# Reading a Protease Surface, One Side Chain at a Time

The surface covered here is mostly greasy. Leucines, isoleucines, valines and prolines from the target's first helix, its neighboring strands and its chain end lie close together, with a few lysines and polar groups around them. The target is the Peptidase C1A papain C-terminal domain-containing protein from Escallonia, a member of the papain family of cysteine proteases. The binder is a small protein of 89 residues. Structures and outcomes alike are computed from modeled complexes of the two proteins, not measured.

Target sequence: MSLRLLPYLLSGIKGILKVKIQRIQSLKDASEDEILQAIRKQPLGGATQLCWEFKKFSGNGVFEGANYKVKEKHTFLVVGYGIENGIKYYKIQNSWGTAWGEGGYAKIRRDLVTNISFPVL

Starting binder sequence: MSEAEERLERELNRMIVLALHLLEENPDIKRVDIIVSKDGKKVRLSYWDEKGGGIELPQFPAEAPKPGDDVIIVTYDKEDGELELEFEN

Structure prediction before any mutation:
Amino acid sequence: MSLRLLPYLLSGIKGILKVKIQRIQSLKDASEDEILQAIRKQPLGGATQLCWEFKKFSGNGVFEGANYKVKEKHTFLVVGYGIENGIKYYKIQNSWGTAWGEGGYAKIRRDLVTNISFPVL
Amino acid sequence: MSEAEERLERELNRMIVLALHLLEENPDIKRVDIIVSKDGKKVRLSYWDEKGGGIELPQFPAEAPKPGDDVIIVTYDKEDGELELEFEN
């Protein structure tokens, strides 16, 4: 776990705590297994192409993308993974409210997620 | 350790990861404020450019904190490279 804030929260410390960010660790060259292990240790950042189908995703099943090429990417949290009907996915947490996806979450096919990284403290 | 404290740590870590990822992907964003209620149920991110102008707030699958809620405030300014966590009440 890169961030261990609970001891500070439990200690009753008042005031300001400063934490230096050592680096942002990219997982662009990581194997799928290394990415899955990282998800177990901390949330990750990730992105996908921002397309109309993603914006309108109703949340049932695994989002499998569109045929449409879009340059813009949208950032979200990667918080889980799984397999559904033979489709390997990441579970993501979005920032578009609870009406998007499945209560604000979605399952997205793993190869659609890019820019996977996490901060190192 | 209570369920609320575990939730708070989880939500703070998630918001910190998202905020730093957004800063990495968006050169116009210079600062982000993260606000999480102490029970971990409410969260808000606010983004700022160099001129202090706000950038569209995200909407999470959680309620935003209200004025008067007991919160933890985390600030990150790209120039400083440091998270600053303010513990109040």

The binder meets this surface in three places. Its first helix lays Leu8, Glu9, Arg14, Val17 and Leu20 over the target's first helix, Pro43, Leu77 and Pro119. Its last strand, residues 81 to 85, pairs backbone to backbone with the target strand running from Leu17 to Ile21. A loop around the binder's Gln59 to Pro61 reaches the target's Ser95, Trp96 and Gly97.

Each step changes one or two binder residues in the running best. A design predicted to bind better becomes the new running best; otherwise the old one stays.

## Step 1: Leu83→Trp

Binder Leu83 sits in the last strand. Its backbone pairs with the target's Val19, and its side chain rests on the target's Ile21. The change swaps this mid-sized greasy side chain for a large aromatic one.

Predicted binding is sharply reduced, and the starting design remains the running best. The model with Trp83 is too uncertain for its contacts to be read. A likely reason is size: tryptophan is much bulkier than leucine and may not fit between the two proteins here.

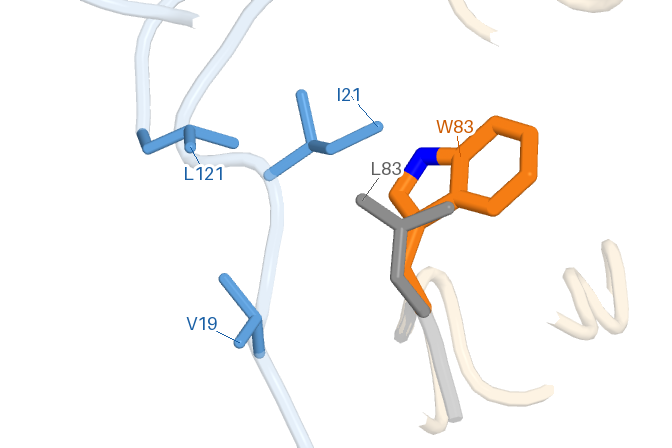
Leu83→Trp on the binder (old side chain gray, new one orange), with the target's Val19, Ile21 and Leu121 in blue. These views use one predicted model apiece and draw its polar contacts as dashes; the text goes by what most predictions agree on, which may be fewer bonds.

## Step 2: Leu85→His

Two residues along the same strand, binder Leu85 pairs through its backbone with the target's Leu17. Histidine is also a medium-sized side chain, but a more polar one.

The change makes a poorer predicted binder, and the running best stays as it was. His85 keeps the backbone pairing and touches the target's Leu9. Elsewhere, binder Leu8 loses its contact with Leu9, and binder Glu9 loses its hydrogen bonds to the backbone of the target's Leu5 and Leu6. Binder Phe87 gains contacts with Ile13, Lys14 and Gly15, evidently not enough to compensate. Histidine's polarity probably suits this leucine-rich spot badly.

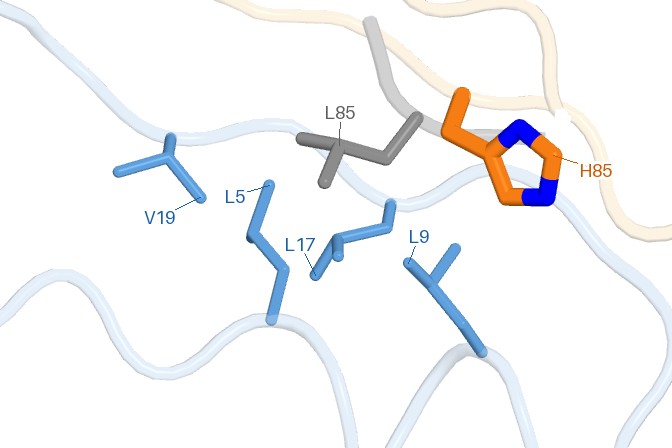
Leu85→His on the binder, near the target's Leu5, Leu9, Leu17 and Val19.

## Step 3: Glu24→Ser + Trp48→Tyr

Binder Glu24, on the first helix, only grazes the target's Ile24. Binder Trp48 lies on a strand with no lasting contact to the target.

Predicted affinity rises, and the double change becomes the running best. Ser24 now rests against Ile24, while Tyr48 still touches nothing on the target. Binder Glu9 adds a contact with Leu5 and binder Leu85 one with Leu17, although binder Glu84 loses its salt bridge with the target's Lys18. A small, uncharged serine may sit more easily beside a greasy isoleucine than a glutamate does, but the two changes arrive together and the credit cannot be divided.

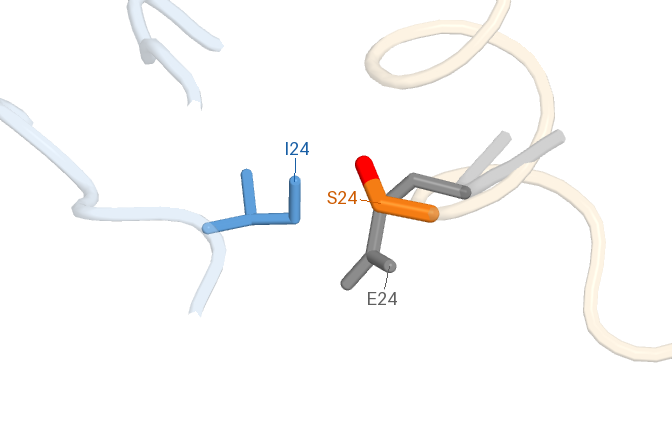
Glu24→Ser on the binder, beside the target's Ile24.

## Step 4: Glu82→Ile + Glu86→Arg

Both residues belong to the binder's last strand. Glu82 lies against the target's Lys20, and Glu86 has only marginal contact with Gly15 and Ile16.

This pair is predicted to strengthen binding, and it is carried forward. Ile82 rests on both Lys18 and Lys20 of the target, and Arg86 lies against Ile16. Binder Glu84 regains its salt bridge with Lys18, and binder Glu5 now meets Leu9, while binder Ile72 lets go of Leu9. One plausible reason is that longer or greasier side chains cover more of the target here, but nothing shows which change matters more.

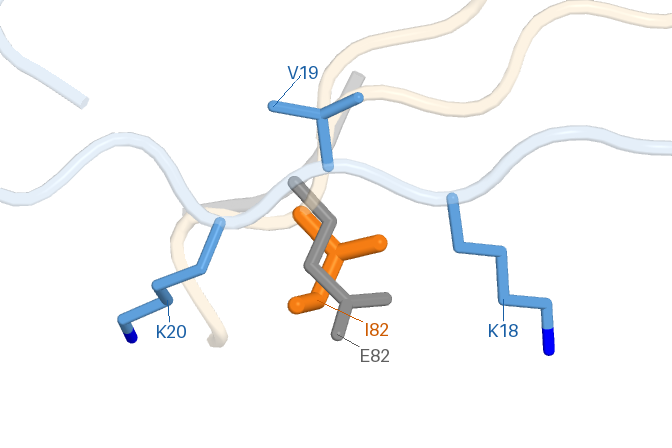
Glu82→Ile on the binder, near the target's Lys18, Val19 and Lys20.

## Step 5: Pro61→Ile

Binder Pro61 sits in the loop that touches the target's Ser95, Trp96 and Gly97. Isoleucine is greasy too, but lacks proline's ring.

With this single change, predicted binding is improved, and Ile61 joins the running best. The new side chain itself does little, just grazing Ser95. The gains lie next door: the side chain of binder Gln59 now hydrogen-bonds to Ser95 and to the backbone of Thr75, and the backbone of binder Phe60 hydrogen-bonds to Ser95, replacing its earlier packing there. The benefit therefore seems to come from how the neighboring residues settle, not from contact by residue 61.

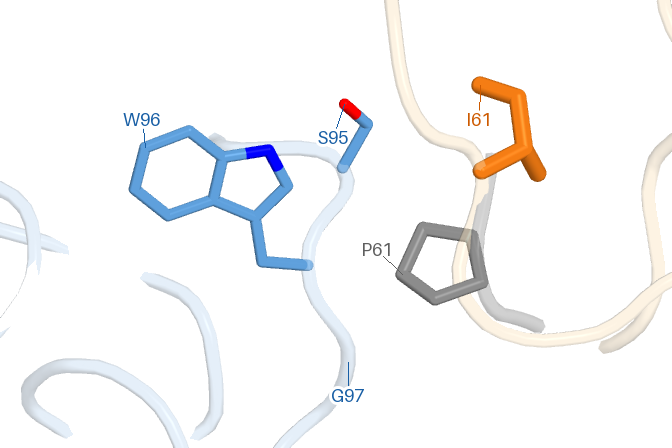
Pro61→Ile on the binder, facing the target's Ser95, Trp96 and Gly97.

## Step 6: Val17→Thr + Tyr76→His

Binder Val17, at the middle of the helix, nestles among the target's Pro43, Leu44, Leu77 and Pro119. Binder Tyr76, on a strand, covers the target's Ile21.

Predicted affinity falls, so neither change is kept. Curiously, Thr17 touches the same four residues and His76 still reaches Ile21. The losses are elsewhere: binder Ile16 leaves Met1, binder Leu20 leaves Ile24, and Gln59 drops its hydrogen bond to the backbone of Thr75. Ile61 gains a backbone pairing with Ser95. Both new side chains are more polar than the old ones, which may cost something against greasy neighbors even when the contacts persist.

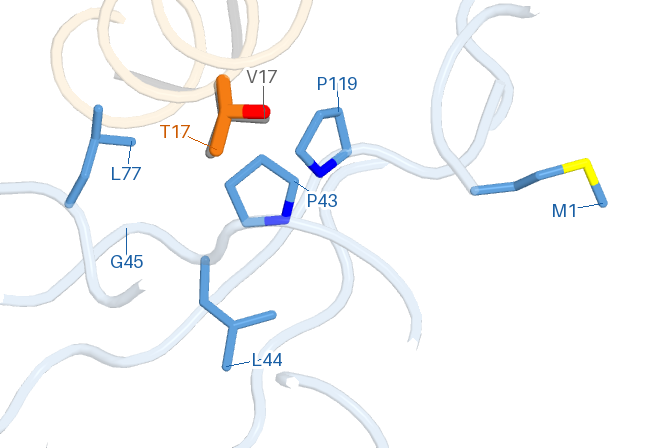
Val17→Thr on the binder, among the target's Met1, Pro43, Leu44, Gly45, Leu77 and Pro119.

## Step 7: Ile61→Asn + Tyr76→Asp

Ile61 of the binder grazes the target's Ser95, and binder Tyr76 again starts out resting on Ile21.

The double change is a poorer predicted binder, and the running best stands. Neither Asn61 nor Asp76 keeps a lasting contact with the target. Along the helix, binder Glu5 moves from Leu9 and Leu10 to Leu6, Leu8 also takes up Leu6, Glu9 touches Arg4, and Glu6 loses Leu6. The clearest local loss is the cover over Ile21, which a short, charged aspartate is poorly suited to provide.

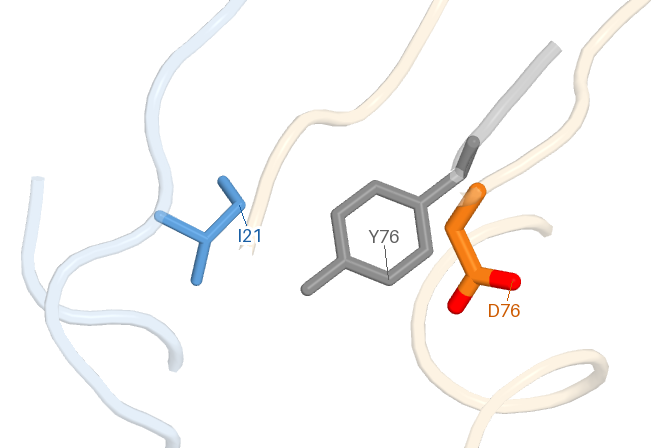
Tyr76→Asp on the binder, near the target's Ile21.

## Step 8: Arg14→Phe + Pro58→His

Binder Arg14 does two jobs from the helix: it lies along the target's Pro43, Leu77 and Val79, and it hydrogen-bonds to Gln93 and Tyr105. Binder Pro58, in the loop, lightly brushes Glu72.

The pair is predicted to weaken binding and is set aside. His58 gains a good deal, resting on the target's His74 and hydrogen-bonding to Ser95 and the backbone of Thr75. Phe14 touches Leu77, Gln93 and Ser95, but its side chain cannot hydrogen-bond as arginine's does, a likely part of the cost. Binder Val17 also gives up Pro43 and Leu44 for Met1.

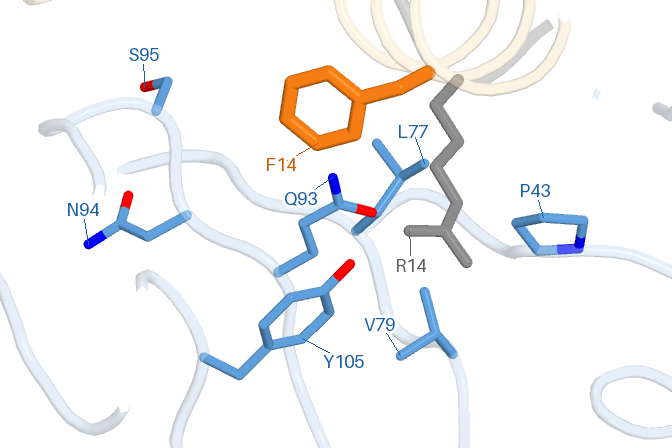
Arg14→Phe on the binder, with the target's Pro43, Leu77, Val79, Gln93, Asn94, Ser95 and Tyr105.

## Step 9: Glu11→Phe + Ile82→Asp

Binder Glu11, on the helix, hydrogen-bonds to the target's Gln93. Ile82, on the last strand, rests on Lys18 and Lys20.

Predicted binding is essentially unchanged, so the running best is kept. Phe11 finds no lasting place on the target, while Asp82 forms a salt bridge with Lys20. The attraction between opposite charges may make up for the contacts given up, though the pair cannot show whether two effects cancel or neither position matters much.

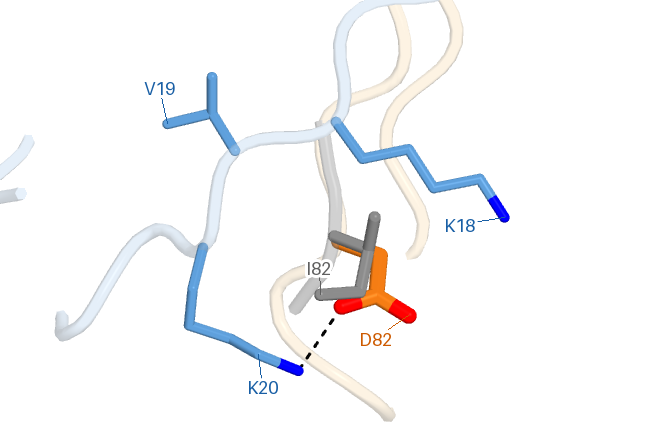
Ile82→Asp on the binder, near the target's Lys18, Val19 and Lys20.

## Step 10: Leu23→Phe + Glu88→Thr

Binder Leu23 is on the helix but has no lasting contact with the target. Binder Glu88, near the chain end, lies against Lys14.

Predicted affinity decreases, and both changes are dropped. Phe23 merely grazes the target's Ile24, and Thr88 has only a faint contact with Lys14. Meanwhile binder Leu20 and Ser24 both lose Ile24, and Phe87 loses Leu17. The larger phenylalanine may be disturbing its helix neighbors, but with two changes made at once this remains a guess.

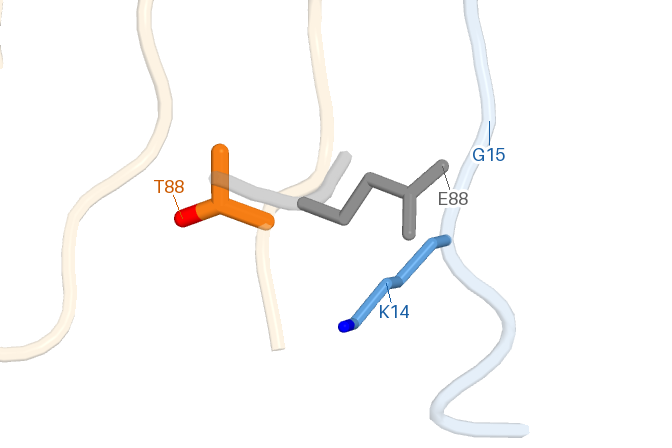
Glu88→Thr on the binder, near the target's Lys14 and Gly15.

## Step 11: Ile61→Thr + Glu88→Gly

The same two binder regions return: Ile61 with its light touch on Ser95, and Glu88 against Lys14.

This time predicted binding holds level, and the running best is retained. Thr61 makes no lasting contact, and Gly88 only skims the target's Gly12, Ile13 and Lys14. Along the helix, Glu5, Glu6, Leu8 and Glu9 shift exactly as they did with Asn61 and Asp76, yet here without a predicted penalty. That shift alone is therefore a poor explanation for the earlier loss. Both replaced side chains sit at the edge of the interface, which may be why the design tolerates losing them.

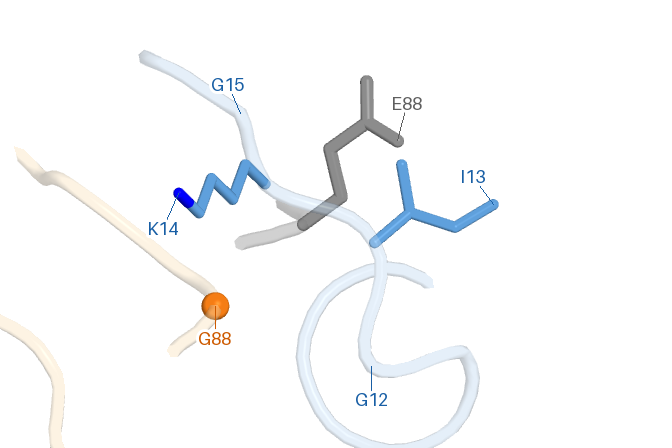
Glu88→Gly on the binder, near the target's Gly12, Ile13, Lys14 and Gly15.

## Step 12: Glu5→Asp + Leu83→Met

Binder Glu5, early in the helix, touches the target's Leu9 and Leu10. Leu83 pairs with the backbone of Val19 and packs against Val19 and Ile21.

There is no real change in predicted affinity, and the running best stays. Asp5, one carbon shorter, reaches only Leu10. Met83 reproduces every contact of the leucine. Methionine is similar to leucine in size and greasiness, which fits the result and contrasts with the much larger tryptophan tried at this position.

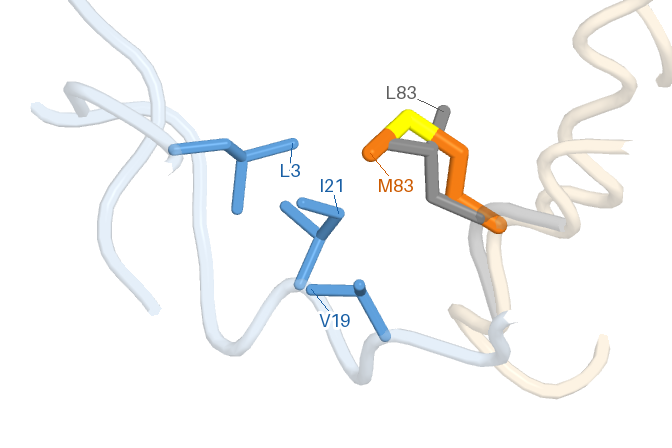
Leu83→Met on the binder, near the target's Leu3, Val19 and Ile21.

## Step 13: Ile16→Leu

Binder Ile16 is on the helix, against the target's Met1. Leucine has the same number of atoms and the same greasy character, but branches at a different point.

Even so, the change is predicted to weaken binding, and isoleucine stays. Leu16 turns from Met1 to Leu3. Farther away, Glu5 loses Leu10 and Ile82 loses Lys20. Since size and polarity are matched, the difference presumably lies in side-chain shape, though the contacts don't fully account for it.

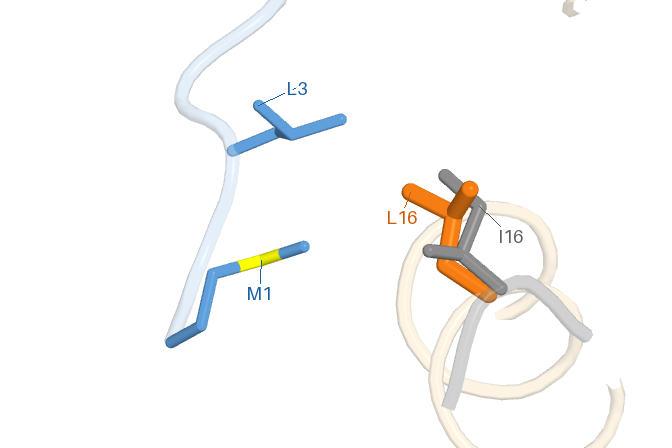
Ile16→Leu on the binder, near the target's Met1 and Leu3.

## Step 14: Glu88→Asp

Glu88 of the binder lies against Lys14 of the target. Aspartate keeps the negative charge on a shorter side chain.

Predicted binding is as good as unchanged, and the running best is left alone. Asp88 still rests on Lys14, and no other contact moves. Keeping the charge and the contact is a simple explanation for the flat result.

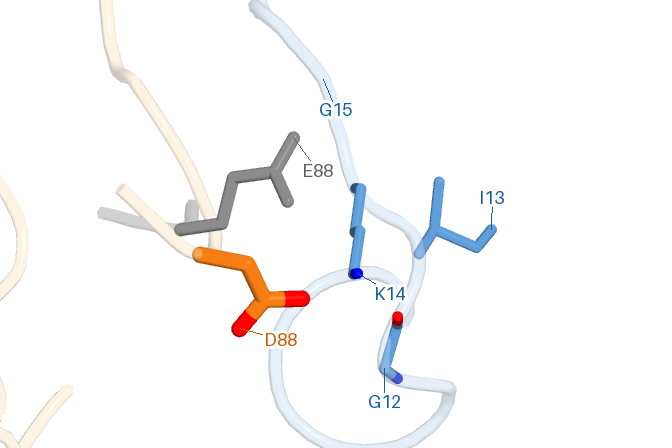
Glu88→Asp on the binder, near the target's Gly12, Ile13, Lys14 and Gly15.

## Step 15: Leu8→Gln + Arg14→Asn

Binder Leu8 packs against the target's Leu9. Arg14 spans Pro43, Leu77 and Val79 and hydrogen-bonds to Gln93 and Tyr105.

The result is a poorer predicted binder, and the running best survives. Gln8 has only a slight contact with Leu9, and Asn14 keeps Leu77 alone. Binder Glu5, Glu6 and Val17 each lose a leucine contact as well. New contacts, including a hydrogen bond from binder His21 to Ser117, don't make up the difference. Asparagine is much shorter than arginine, so lost reach is a reasonable suspect, alongside the more polar residue at position 8.

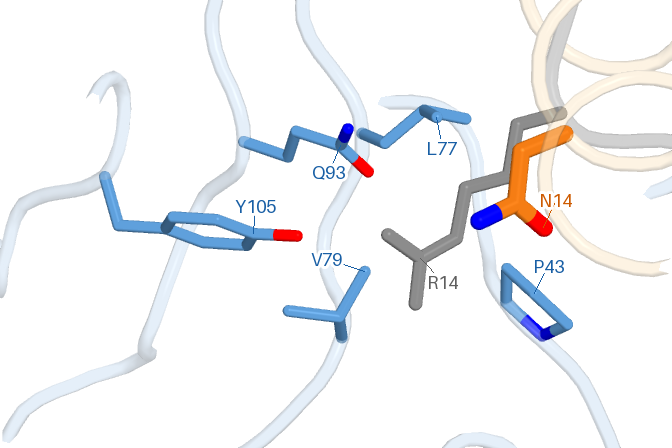
Arg14→Asn on the binder, with the target's Pro43, Leu77, Val79, Gln93 and Tyr105.

## Step 16: Glu9→Val + Val17→Phe

The side chain of binder Glu9 hydrogen-bonds to the backbone of the target's Leu5 and Leu6 and packs on both. Val17 sits among Pro43, Leu44, Leu77 and Pro119.

Predicted affinity drops steeply, and the pair is rejected. Val9 touches Leu6 and Leu9, but its side chain cannot form hydrogen bonds. Phe17 meets Gln42, Pro43 and Pro119 while losing Leu44 and Leu77. Glu5 and Glu6 also lose their leucine contacts. The missing hydrogen bonds and the bulk of phenylalanine are both plausible causes, and this pair cannot separate them.

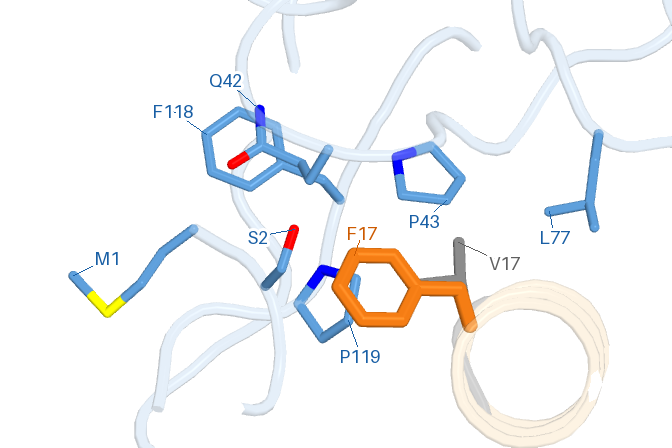
Val17→Phe on the binder, near the target's Met1, Ser2, Gln42, Pro43, Leu77, Phe118 and Pro119.

## Step 17: Arg14→Phe + Leu85→Gly

Arg14 is as described before. Leu85, in the running best, packs on the target's Leu3, Leu5 and Leu17 and pairs with the backbone of Leu17.

Predicted binding is greatly reduced, and nothing is carried forward. Phe14 touches only Leu77 and Gln93. Gly85 keeps the backbone pairing but none of the packing, and binder Glu5, Glu6 and Leu8 lose contacts on the target's first helix. Glycine has no side chain to cover three leucines, which probably contributes, as may the loss of arginine's hydrogen bonds.

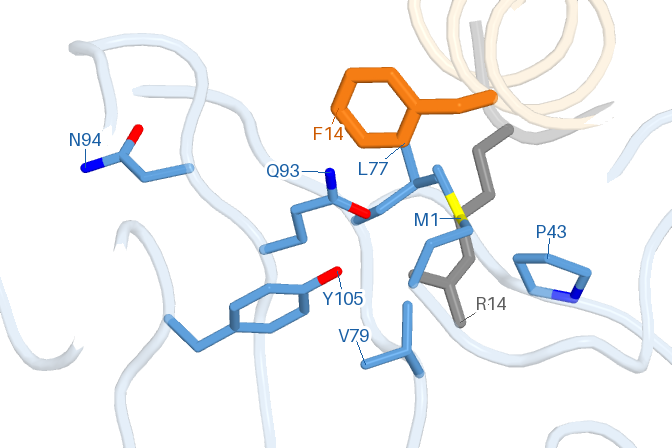
Arg14→Phe on the binder, with the target's Met1, Pro43, Leu77, Val79, Gln93, Asn94 and Tyr105.

## Step 18: Leu8→Ile + Leu85→Glu

Leu8 packs on the target's Leu9, and Leu85 on Leu3, Leu5 and Leu17.

The double change is a much poorer predicted binder, and the running best holds. Ile8 only grazes Leu10, and Glu85 retains just the backbone pairing with Leu17. Glu9 loses its hydrogen bond to the backbone of Leu5. A few contacts appear elsewhere, such as a hydrogen bond from the backbone of Phe60 to Trp96. Placing a negative charge among leucines is the likeliest problem, though the change at position 8 may add to it.

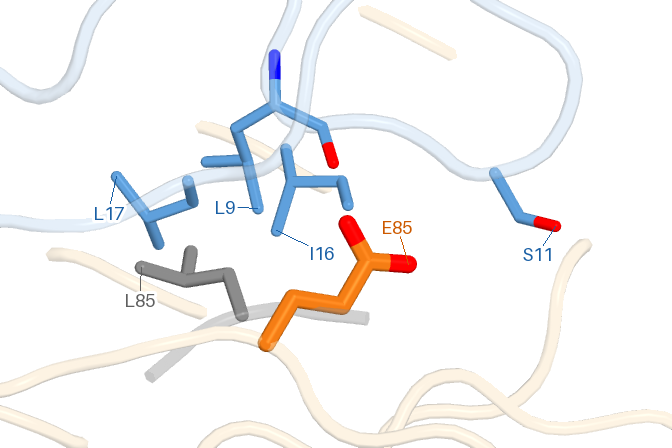
Leu85→Glu on the binder, with the old binder laid onto the new pose and the target's Leu9, Ser11, Ile16 and Leu17 shown.

## Step 19: Leu20→Tyr

Binder Leu20, on the helix, fills the space between the target's Ile21, Ile24 and Pro119. Tyrosine is larger and carries a polar hydroxyl.

Predicted binding falls heavily, and leucine stays. Tyr20 touches the same three residues, and His21 even gains a hydrogen bond to the backbone of Gly46. Yet Glu5, Glu6 and Ile16 lose Leu9, Leu6 and Met1. The extra bulk may push the helix out of its best fit, but the local contacts alone don't explain so large a drop.

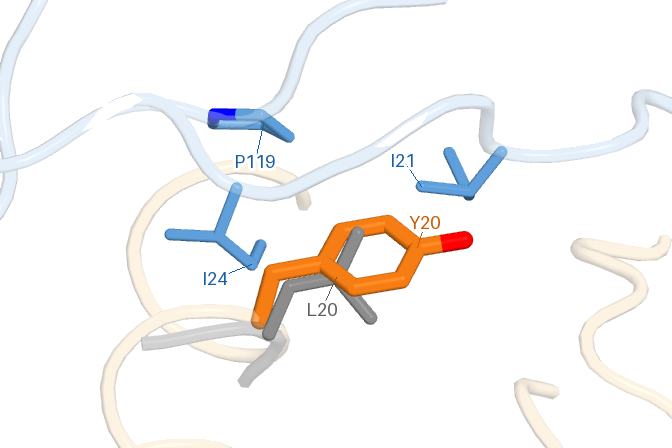
Leu20→Tyr on the binder, near the target's Ile21, Ile24 and Pro119.

## The overall best

The best design is the one reached with Pro61→Ile. It combines Glu24→Ser, Trp48→Tyr, Glu82→Ile, Glu86→Arg and Pro61→Ile, and it is a far better predicted binder than the starting design.

Final binder sequence: MSEAEERLERELNRMIVLALHLLSENPDIKRVDIIVSKDGKKVRLSYYDEKGGGIELPQFIAEAPKPGDDVIIVTYDKEDGILELRFEN

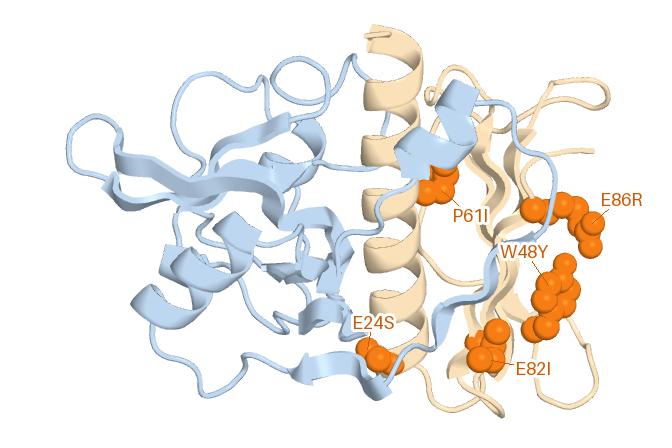
The whole final complex, target pale blue and binder pale orange, with the side chains that differ from the start as orange spheres.

## What this target wants from a binder

The predictions favor a greasy, closely fitted core. On the binder's last strand, position 85 wants leucine: histidine alone lowers predicted binding, and glycine and glutamate do badly in pairs. Position 83 accepts leucine and apparently methionine, but not tryptophan. On the helix, leucine is favored at 20 over tyrosine, and isoleucine at 16 over leucine. Valine at 17 looks best, though threonine and phenylalanine were tried only alongside other changes.

Polar groups help where they have a partner. Arg14 combines greasy contact with hydrogen bonds, and every design replacing it is predicted to be worse, always with a second change present. Glu9, bonded to the target's backbone, deserves similar caution. Tyr76 seems a useful cover for Ile21, again judged only from pairs.

The rim is more forgiving. Position 88 tolerates aspartate and probably glycine, and position 82 may accept either isoleucine or aspartate beside the lysines. In the loop, isoleucine at 61 is favored over proline, mainly through its neighbors' hydrogen bonds.

What to avoid, then, is charge or missing bulk against the leucines, and oversized side chains where the fit is already close. Keeping a contact is no guarantee: several changes preserve their local contacts and still lose predicted affinity.